The target was a 2'-5' RNA ligase family protein from an unclassified Stappia. Its binding site combined a largely nonpolar surface of strands and proline-rich loops with the charged face of a neighboring helix.

Target sequence: MPLAVTLRIDDPDAASVTAIWETLLGQGLEATRRNFAYAPHLTLAILPDAPEEEEAIAATLAGFAARCTPVDVTLTGPGLFPGPPAVVYLAPVPRRDLLDLHRNLDTALAARHPGLARAGHYRPDAFVPHVTLCEAAEDPAVAVSALPAGDAWPLRLRASRLELVRFHPAQVIASFAMG

Starting minibinder, 64 residues: MSEEVLEDAEQYLRNLVKRTGGKENIELVNEIATPNIEALAEIYDVDYEELPDALYERIKDEIQ

In silico complex, binder last:
Amino acid sequence: MPLAVTLRIDDPDAASVTAIWETLLGQGLEATRRNFAYAPHLTLAILPDAPEEEEAIAATLAGFAARCTPVDVTLTGPGLFPGPPAVVYLAPVPRRDLLDLHRNLDTALAARHPGLARAGHYRPDAFVPHVTLCEAAEDPAVAVSALPAGDAWPLRLRASRLELVRFHPAQVIASFAMG
Amino acid sequence: MSEEVLEDAEQYLRNLVKRTGGKENIELVNEIATPNIEALAEIYDVDYEELPDALYERIKDEIQ
Repeated sequence: MPLAVTLRIDDPDAASVTAIWETLLGQGLEATRRNFAYAPHLTLAILPDAPEEEEAIAATLAGFAARCTPVDVTLTGPGLFPGPPAVVYLAPVPRRDLLDLHRNLDTALAARHPGLARAGHYRPDAFVPHVTLCEAAEDPAVAVSALPAGDAWPLRLRASRLELVRFHPAQVIASFAMG
Repeated sequence: MSEEVLEDAEQYLRNLVKRTGGKENIELVNEIATPNIEALAEIYDVDYEELPDALYERIKDEIQ
């Protein structure tokens, strides 16, 4: 089962995202249900299952997080990866601090774990930051139509934790405060 | 806008185009990108009325 390095959205800010998840679930987007096994987050990297390197990966992340500062995640509205399968997401402003966080993490993982393949969509030349709403949206238009009205945007969120998470189902392996 | 911020916005837009189905879906790409580029312009206090067109012009030959 793959490992994710996630930027976890802080409470109480995370409630803005979980409220949207509840609305989507109420509209019949059942794939959204699995999100509740974890928390609102922005995935920074995907790694293969590597049981023998898991402790070393966690140590790398601990050191990395200690050198970071918390970041702002400002969500401006919906996005779509068309698929199939389609992924409906909330799009964060690609601020330099967020993009640097991702780029620096990729560099640290490459340096400390060179034999460990990182998923291509999370490499710097492909990365699109996103907060997932529904991963297998059979009807993305329904998801988009259920979102808050335009004057509710942007949602200004904060993230101060980096986590190592195994999916699916979600299992937090390690959690580190940034800073 | 500093060149570093412009380079980051350019890379983001290239990645978004690739991940959103290429130039065939440029209208969808623009719908997603425009609020984000406008927010960047506001954060960095630059004229956002011209920024999306300038970014598009920088990358148009590189997108499929």

All structures were computed rather than measured, so every effect on binding is a prediction. Each trial mutated the best design so far, termed the incumbent.

Initially, binder helix 1 ran from target Arg96 and Arg103, past Pro94 and the Pro124–Pro129 loop, to Phe81. Binder helix 2 lay against target Thr76, Gly79, Leu80 and Val93–Arg95. All residues cited with numbers above 64 belong to the target, and the rest to the binder.

## Trial 1

The Asn36Gln/Ile43Asp mutant was predicted to bind more avidly than the starting design and became the incumbent. In helix 2, Gln36 gave up asparagine's contacts with target Thr76 and Val93, hydrogen-bonding instead to the Pro92 backbone while staying against Pro94. Asp43 replaced nonpolar packing on target Arg95 with a salt bridge. Charge pairing plausibly helped, but neither mutation was tested alone.

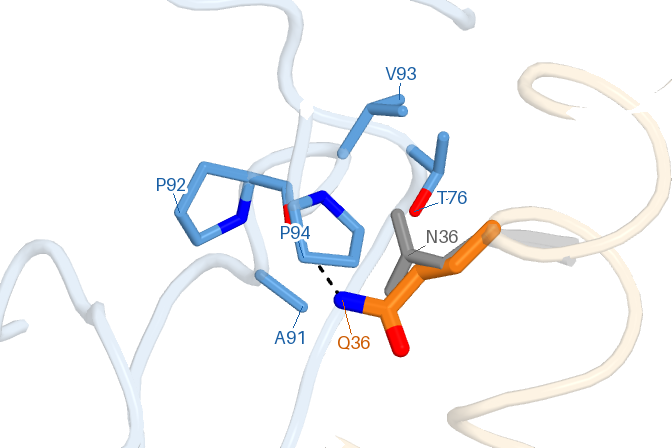
Asn36Gln, with the old side chain gray, the new one orange, and target Thr76 and Ala91–Pro94 blue. The close-ups each come from a single predicted structure, whose polar contacts are dashed; the text counts only contacts that most of the models share.

## Trial 2

Applied to the incumbent, Leu16Phe, Pro35Ser, Ala39Asp and Leu40Met strongly disfavored predicted binding. No reliable pose emerged. Ala39 and Leu40 had both rested on target Val93, where a carboxylate or a reshaped side chain may have fitted poorly.

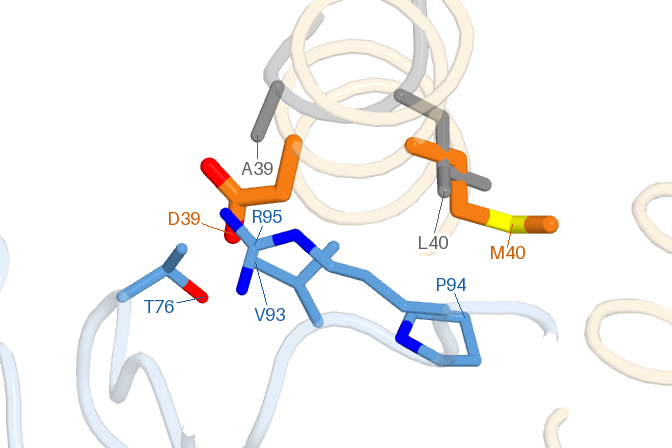
Ala39Asp and Leu40Met, overlaid on the earlier pose beside target Thr76 and Val93–Arg95.

## Trial 3

Thr20Leu with Leu40Lys was a large loss for modeled binding, and the binder could not be placed with confidence. Thr20 had only grazed target Leu80 and Pro82, whereas Leu40 had packed along Val93–Arg95. Lysine would bring positive charge to a nonpolar patch beside an arginine, making it the likelier cause.

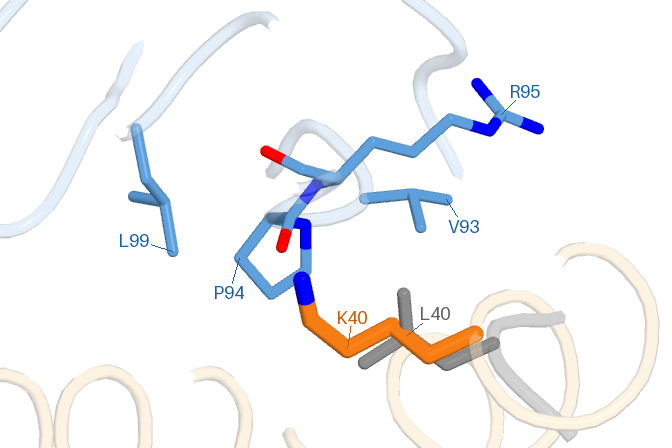
Leu40Lys, overlaid on the earlier pose beside target Val93–Arg95 and Leu99.

## Trial 4

In the model, Asp8Gln and Asp43Tyr rendered the binder stickier toward the target, and both were carried forward. Asp8 in helix 1 had formed salt bridges with target Arg96 and Arg103 but sat near the like-charged Asp100. Neutral Gln8 hydrogen-bonded to Asp100 and lay against Arg96 and Leu99, suggesting relief of repulsion. Tyr43 traded the Arg95 salt bridge for packing, and binder Tyr44 gained a hydrogen bond to the Arg96 backbone, so either mutation could have contributed.

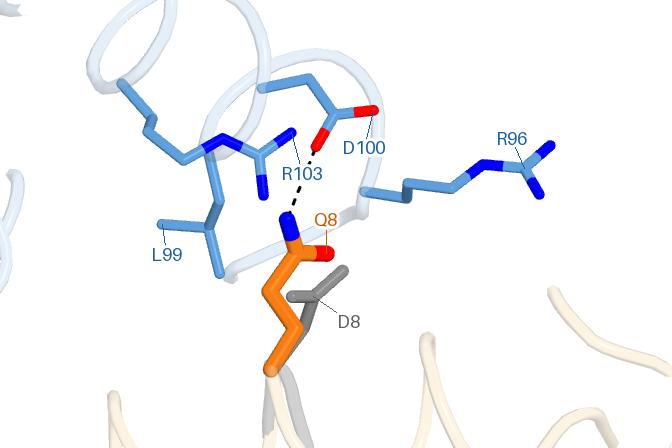
Asp8Gln with target Arg96, Leu99, Asp100 and Arg103.

## Trial 5

The Glu4Tyr/Pro35Gly mutant was expected to bind far less avidly than the incumbent. Glu4 had lacked a stable contact, while Tyr4 hydrogen-bonded to the backbone of target Pro94 and Arg96. Gly35 lost proline's packing on Thr76. The binder shifted, breaking the bond from Gln8 to Asp100 and moving Tyr12 off Pro94, which may have outweighed the new contacts.

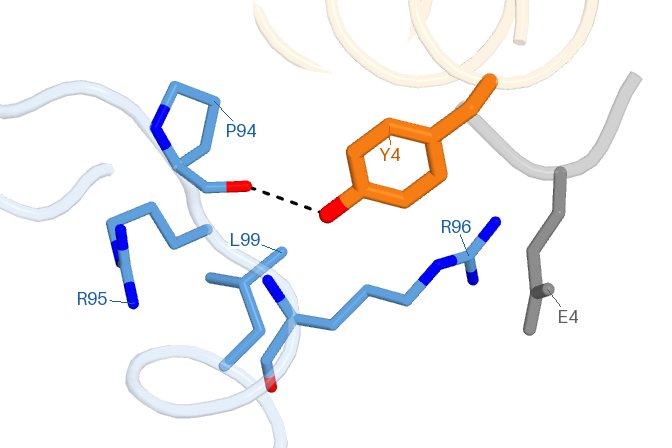
Glu4Tyr near target Pro94–Arg96 and Leu99, with the old binder overlaid on the new pose.

## Trial 6

Together, Glu4Tyr, Pro35Gly, Tyr43Asp and Pro52Val favored predicted binding, giving a new incumbent. This time Tyr4 lay against target Arg96 and Asp100 and hydrogen-bonded to the latter. Asp43 restored the Arg95 salt bridge, although Tyr44 lost its backbone bond. Gly35 only brushed Thr76, and Val52 in helix 3 made no persistent contact. The reversal from trial 5 thus depended on Tyr43Asp, Pro52Val or both. Removing a helical proline might have steadied the fold.

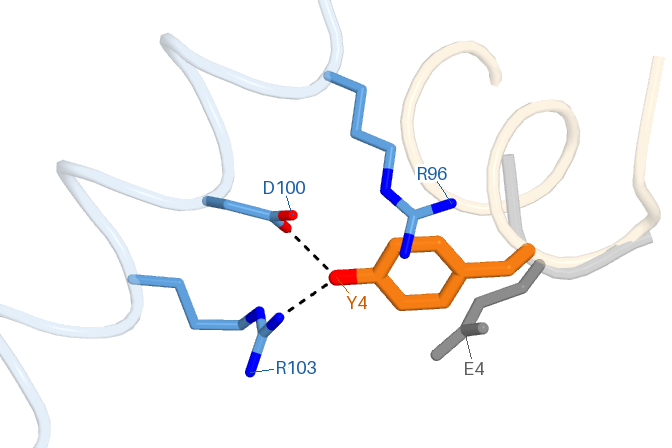
Glu4Tyr with target Arg96, Asp100 and Arg103.

## Trial 7

The combination of Val5Ala, Gln8Thr, Leu16Phe and Leu40Ala was a large loss for computed binding. Thr8 no longer bonded to target Asp100, and Ala40 scarcely reached Val93 and Pro94. Positions 5 and 16 remained marginal to the interface. Shortening residues 8 and 40 probably cost more than new hydrogen bonds elsewhere, to target Asp125 and Thr76, could repay.

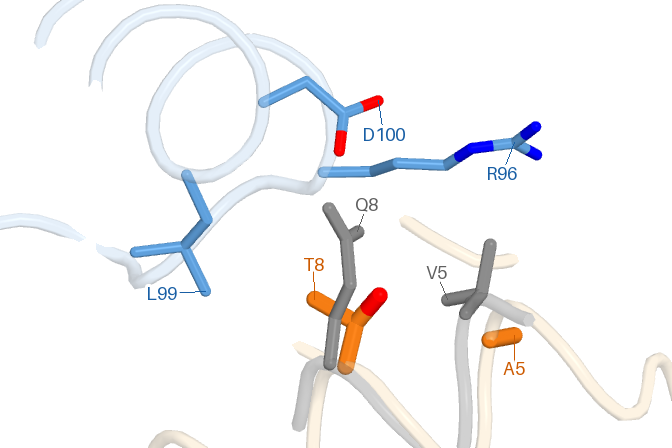
Gln8Thr and Val5Ala with target Arg96, Leu99 and Asp100.

## Trial 8

Tyr4Trp, Tyr12Ile, Leu16Ile and Ile32Met made the modeled binder much less sticky. Trp4 stayed against target Arg96 but, lacking tyrosine's hydroxyl, lost the bond to Asp100, as did Gln8. Ile12 kept Pro94 without spanning to Val128 and Pro129, and Met32 left Gly79. A new salt bridge from binder Lys18 to target Asp125 apparently could not offset these losses.

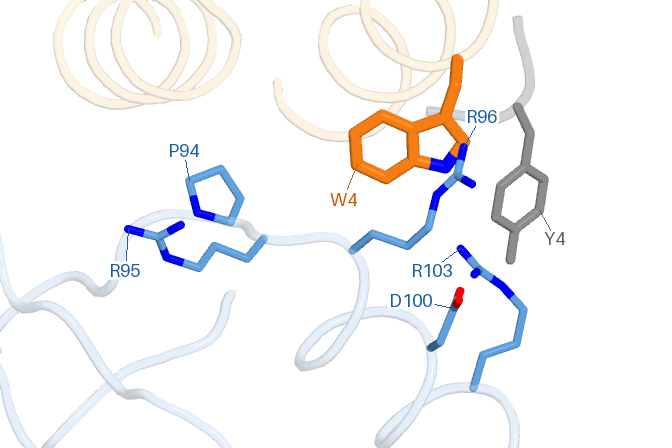
Tyr4Trp with target Pro94–Arg96, Asp100 and Arg103.

## Trial 9

The Gln11Phe/Leu40Lys mutant was predicted to bind far less avidly, and its pose was unresolved. Gln11 had only skimmed target Pro124 and Asp125. The parallel with trial 3 strengthened the inference that lysine suited the Val93–Arg95 patch poorly, though Leu40Lys was again not isolated.

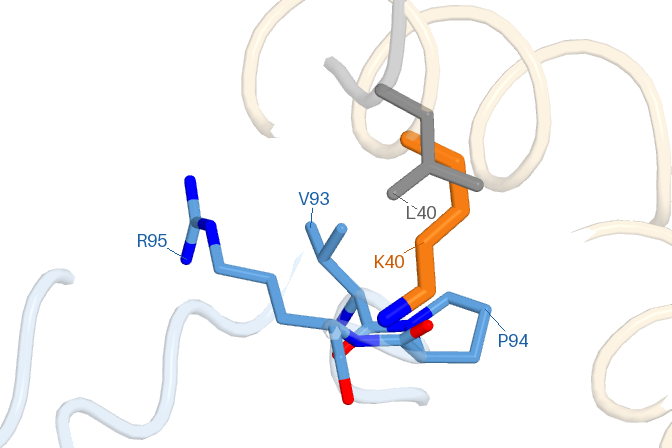
Leu40Lys, overlaid on the earlier pose beside target Val93–Arg95.

## Trial 10

Introducing Asn15Ser and Leu28Lys strongly disfavored computed binding. Asn15 had hydrogen-bonded to the backbone of target Pro124 and Phe127, whereas the shorter serine bonded to that of Asp125. Lys28 retained little of leucine's packing on Leu80. Gln11 and Tyr44 gained hydrogen bonds, but Gln8 lost its hold on the target helix, suggesting a disturbance along the length of the interface.

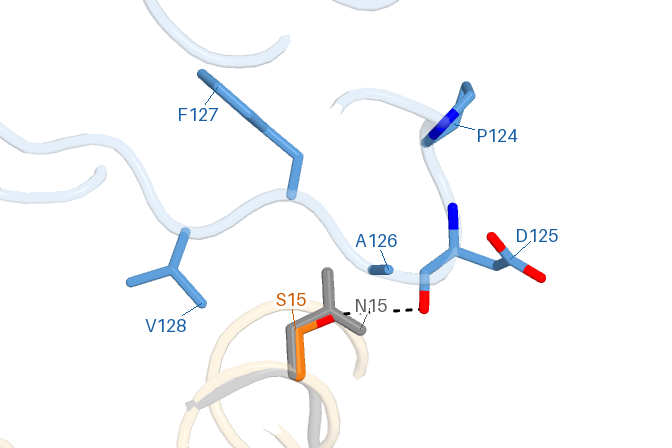
Asn15Ser with target Pro124–Val128.

## Trial 11

Tyr12Val with Arg19Tyr was a large predicted loss for binding, with no dependable pose. Tyr12 had covered target Pro94, Val128 and Pro129, and Arg19 had lain along Phe81, His121 and Val128. Valine probably lacked the necessary reach, and a rigid ring may have been a poor substitute for arginine's flexible chain.

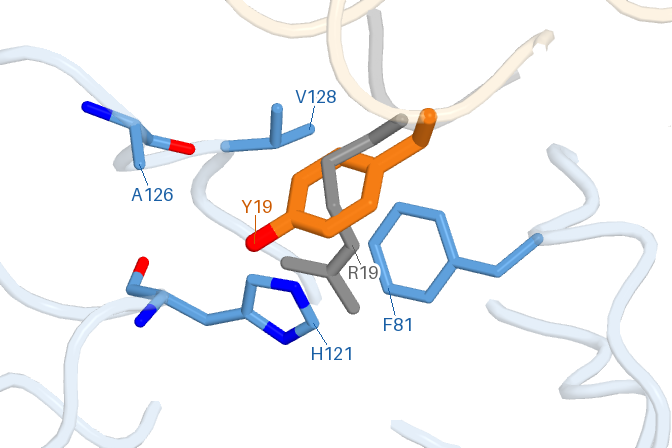
Arg19Tyr, overlaid on the earlier pose beside target Phe81, His121, Ala126 and Val128.

## Trial 12

As modeled, Asn25Tyr and Asp43Gln left the binder far less sticky. Tyr25, in a binder loop, made fuller contact with target Pro82. Gln43 touched Arg95 but could not form a salt bridge, and Leu40 lost contact with that arginine. The missing charge may have mattered, but it was an incomplete explanation, since trial 4 had improved while giving up the same bridge.

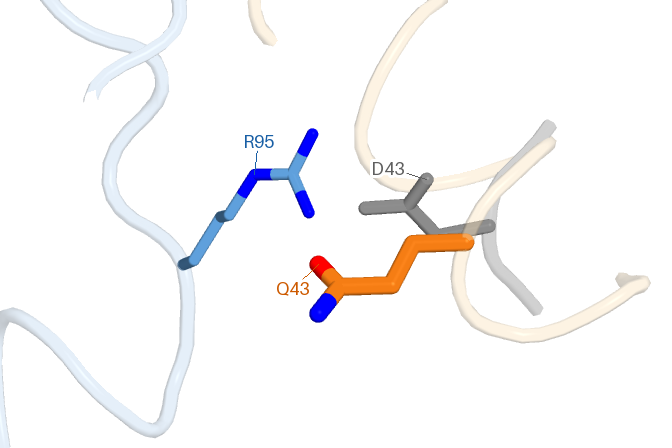
Asp43Gln with target Arg95.

## Trial 13

The Gln8Tyr/Asn15Asp/Arg19Gln/Ile32Met mutant was expected to bind much less avidly. All four positions had contacted the target, and no credible pose remained to separate their effects. One possible liability was Asp15, which lacked asparagine's side-chain hydrogen-bond donor and would add negative charge near target Asp125.

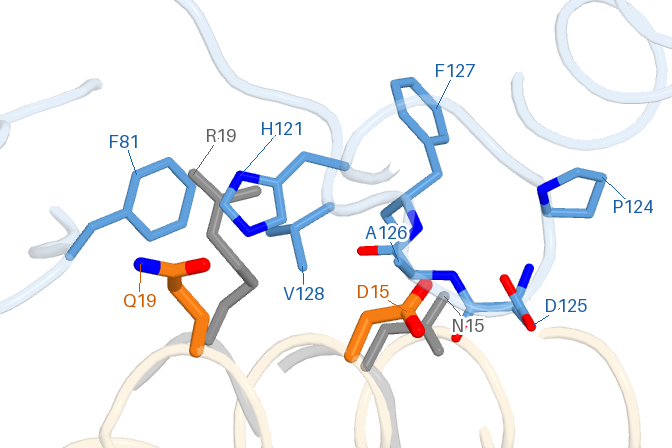
Arg19Gln and Asn15Asp, overlaid on the earlier pose beside target Phe81, His121 and Pro124–Val128.

## Trial 14

Applied together, Gly35Pro and Gln36Ile were roughly binding-neutral in the prediction, and the incumbent was retained. Pro35 regained packing on target Thr76, while Ile36 lay against Thr76 and Pro94 without the hydrogen bond to Pro92. Added nonpolar contact may have balanced that loss and the separation of Tyr12 from Val128 and Leu40 from Arg95.

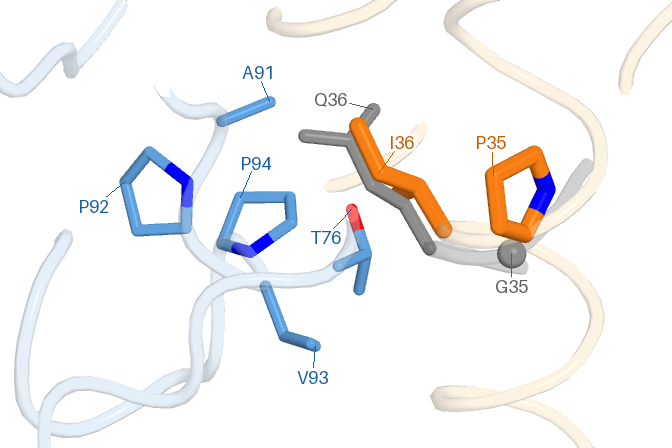
Gln36Ile and Gly35Pro with target Thr76 and Ala91–Pro94.

## Trial 15

Combining Asn15Leu, Arg19Ile, Gly35Leu and Asp43Tyr was a large loss for modeled binding. The binder's placement was uncertain, so causes could only be inferred. Leu15 could not reproduce asparagine's hydrogen bonds to the target loop, Ile19 lacked arginine's length, and Tyr43 removed the charge paired with Arg95.

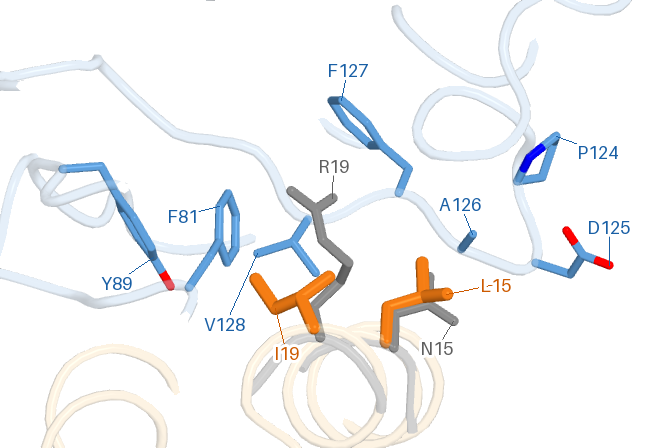
Arg19Ile and Asn15Leu, overlaid on the earlier pose beside target Phe81, Tyr89 and Pro124–Val128.

## Trial 16

Asn15Tyr, Leu16Trp, Ala39Trp and Leu40Trp were predicted to render the binder much less sticky. No well-defined complex was obtained. Smaller residues had already met target Val93–Arg95 and Ala126–Phe127, so the bulky rings probably crowded those surfaces.

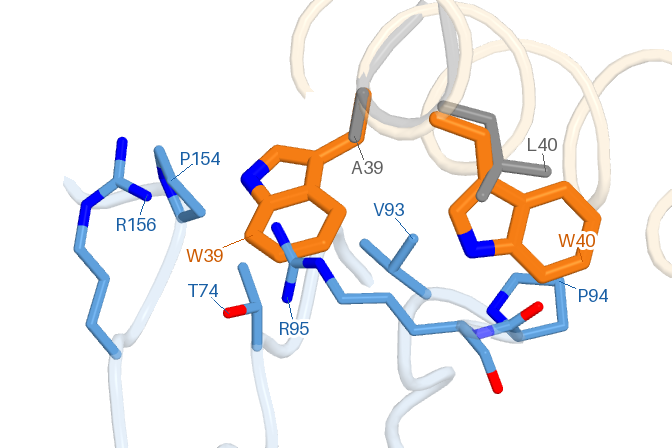
Ala39Trp and Leu40Trp, overlaid on the earlier pose beside target Thr74, Val93–Arg95, Pro154 and Arg156.

## Trial 17

The Tyr12Ile/Tyr44Lys mutant was computed to bind far less avidly. As in trial 8, Ile12 held target Pro94 but lost Val128 and Pro129. Lys44 replaced a glancing contact with Arg96 by a positive charge near Arg95. The pose shifted and Tyr4 parted from Asp100, consistent with reduced packing, repulsion or both.

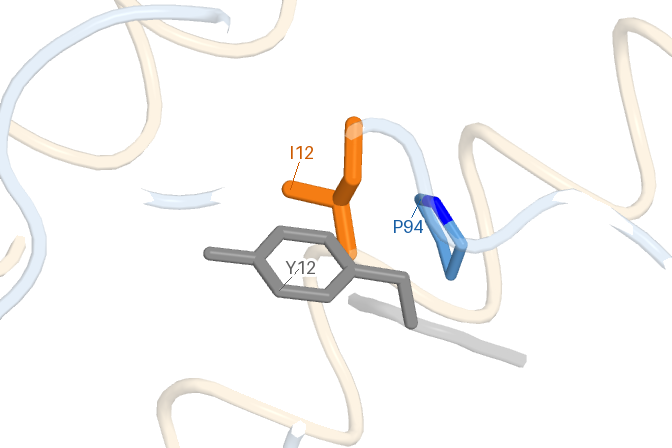
Tyr12Ile near target Pro94, with the old binder overlaid on the new pose.

## Trial 18

In the incumbent, Gln36Thr and Leu40Met strongly disfavored predicted binding. Thr36 lost the bond to the target Pro92 backbone and made only faint contacts, while Met40 kept Pro94 but not Val93 or Arg95. Tyr4 and Gln8 also lost contacts with the target helix. Unlike isoleucine in trial 14, threonine apparently offered no packing in exchange for the hydrogen bond, although Met40 may have shared the responsibility.

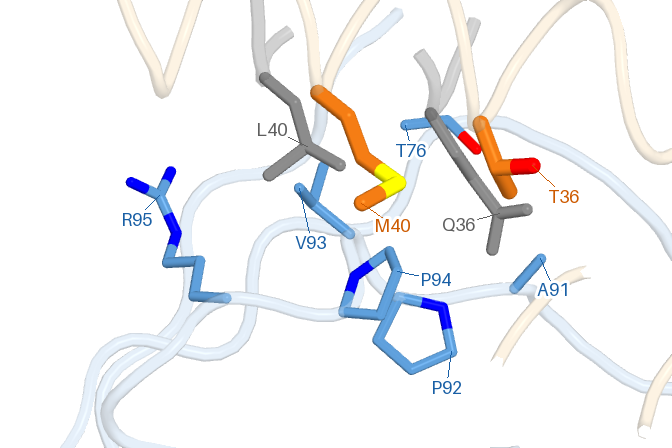
Gln36Thr and Leu40Met with target Thr76 and Ala91–Arg95.

## The resulting design and the target's preferences

The best design came from trial 6 and was predicted to bind far better than the start, with a confidently modeled interface. It carried Glu4Tyr, Asp8Gln, Pro35Gly, Asn36Gln, Ile43Asp and Pro52Val.

Final sequence: MSEYVLEQAEQYLRNLVKRTGGKENIELVNEIATGQIEALAEDYDVDYEELVDALYERIKDEIQ

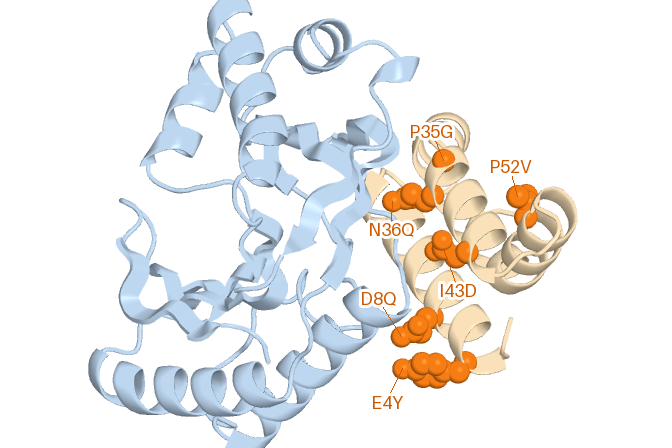
The final complex, with the target pale blue, the binder pale orange and side chains that differ from the start as orange spheres.

Because mutations always came in groups, preferences at single positions remained inferences. On binder helix 1, the predictions favored neutral hydrogen-bonding residues, Tyr4 and Gln8, against target Arg96 and Asp100, although Tyr4 depended on its accompanying mutations. They also favored an aromatic Tyr12 spanning Pro94, Val128 and Pro129, the Asn15 amide against the loop backbone, and a long Arg19 beside Phe81 and His121.

On helix 2, they favored nonpolar Leu28 and Ile32 over target Leu80 and Gly79, a small Ala39 and an aliphatic Leu40 at Val93–Arg95, and Asp43 opposite Arg95. Position 36 accepted hydrogen-bonding glutamine or, alongside Pro35, closely packed isoleucine. The predictions argued against lysine at 28, 40 or 44, shortened side chains at 12, 15, 19 or 40, methionine at 32 or 40, and bulky aromatics at 39 and 40.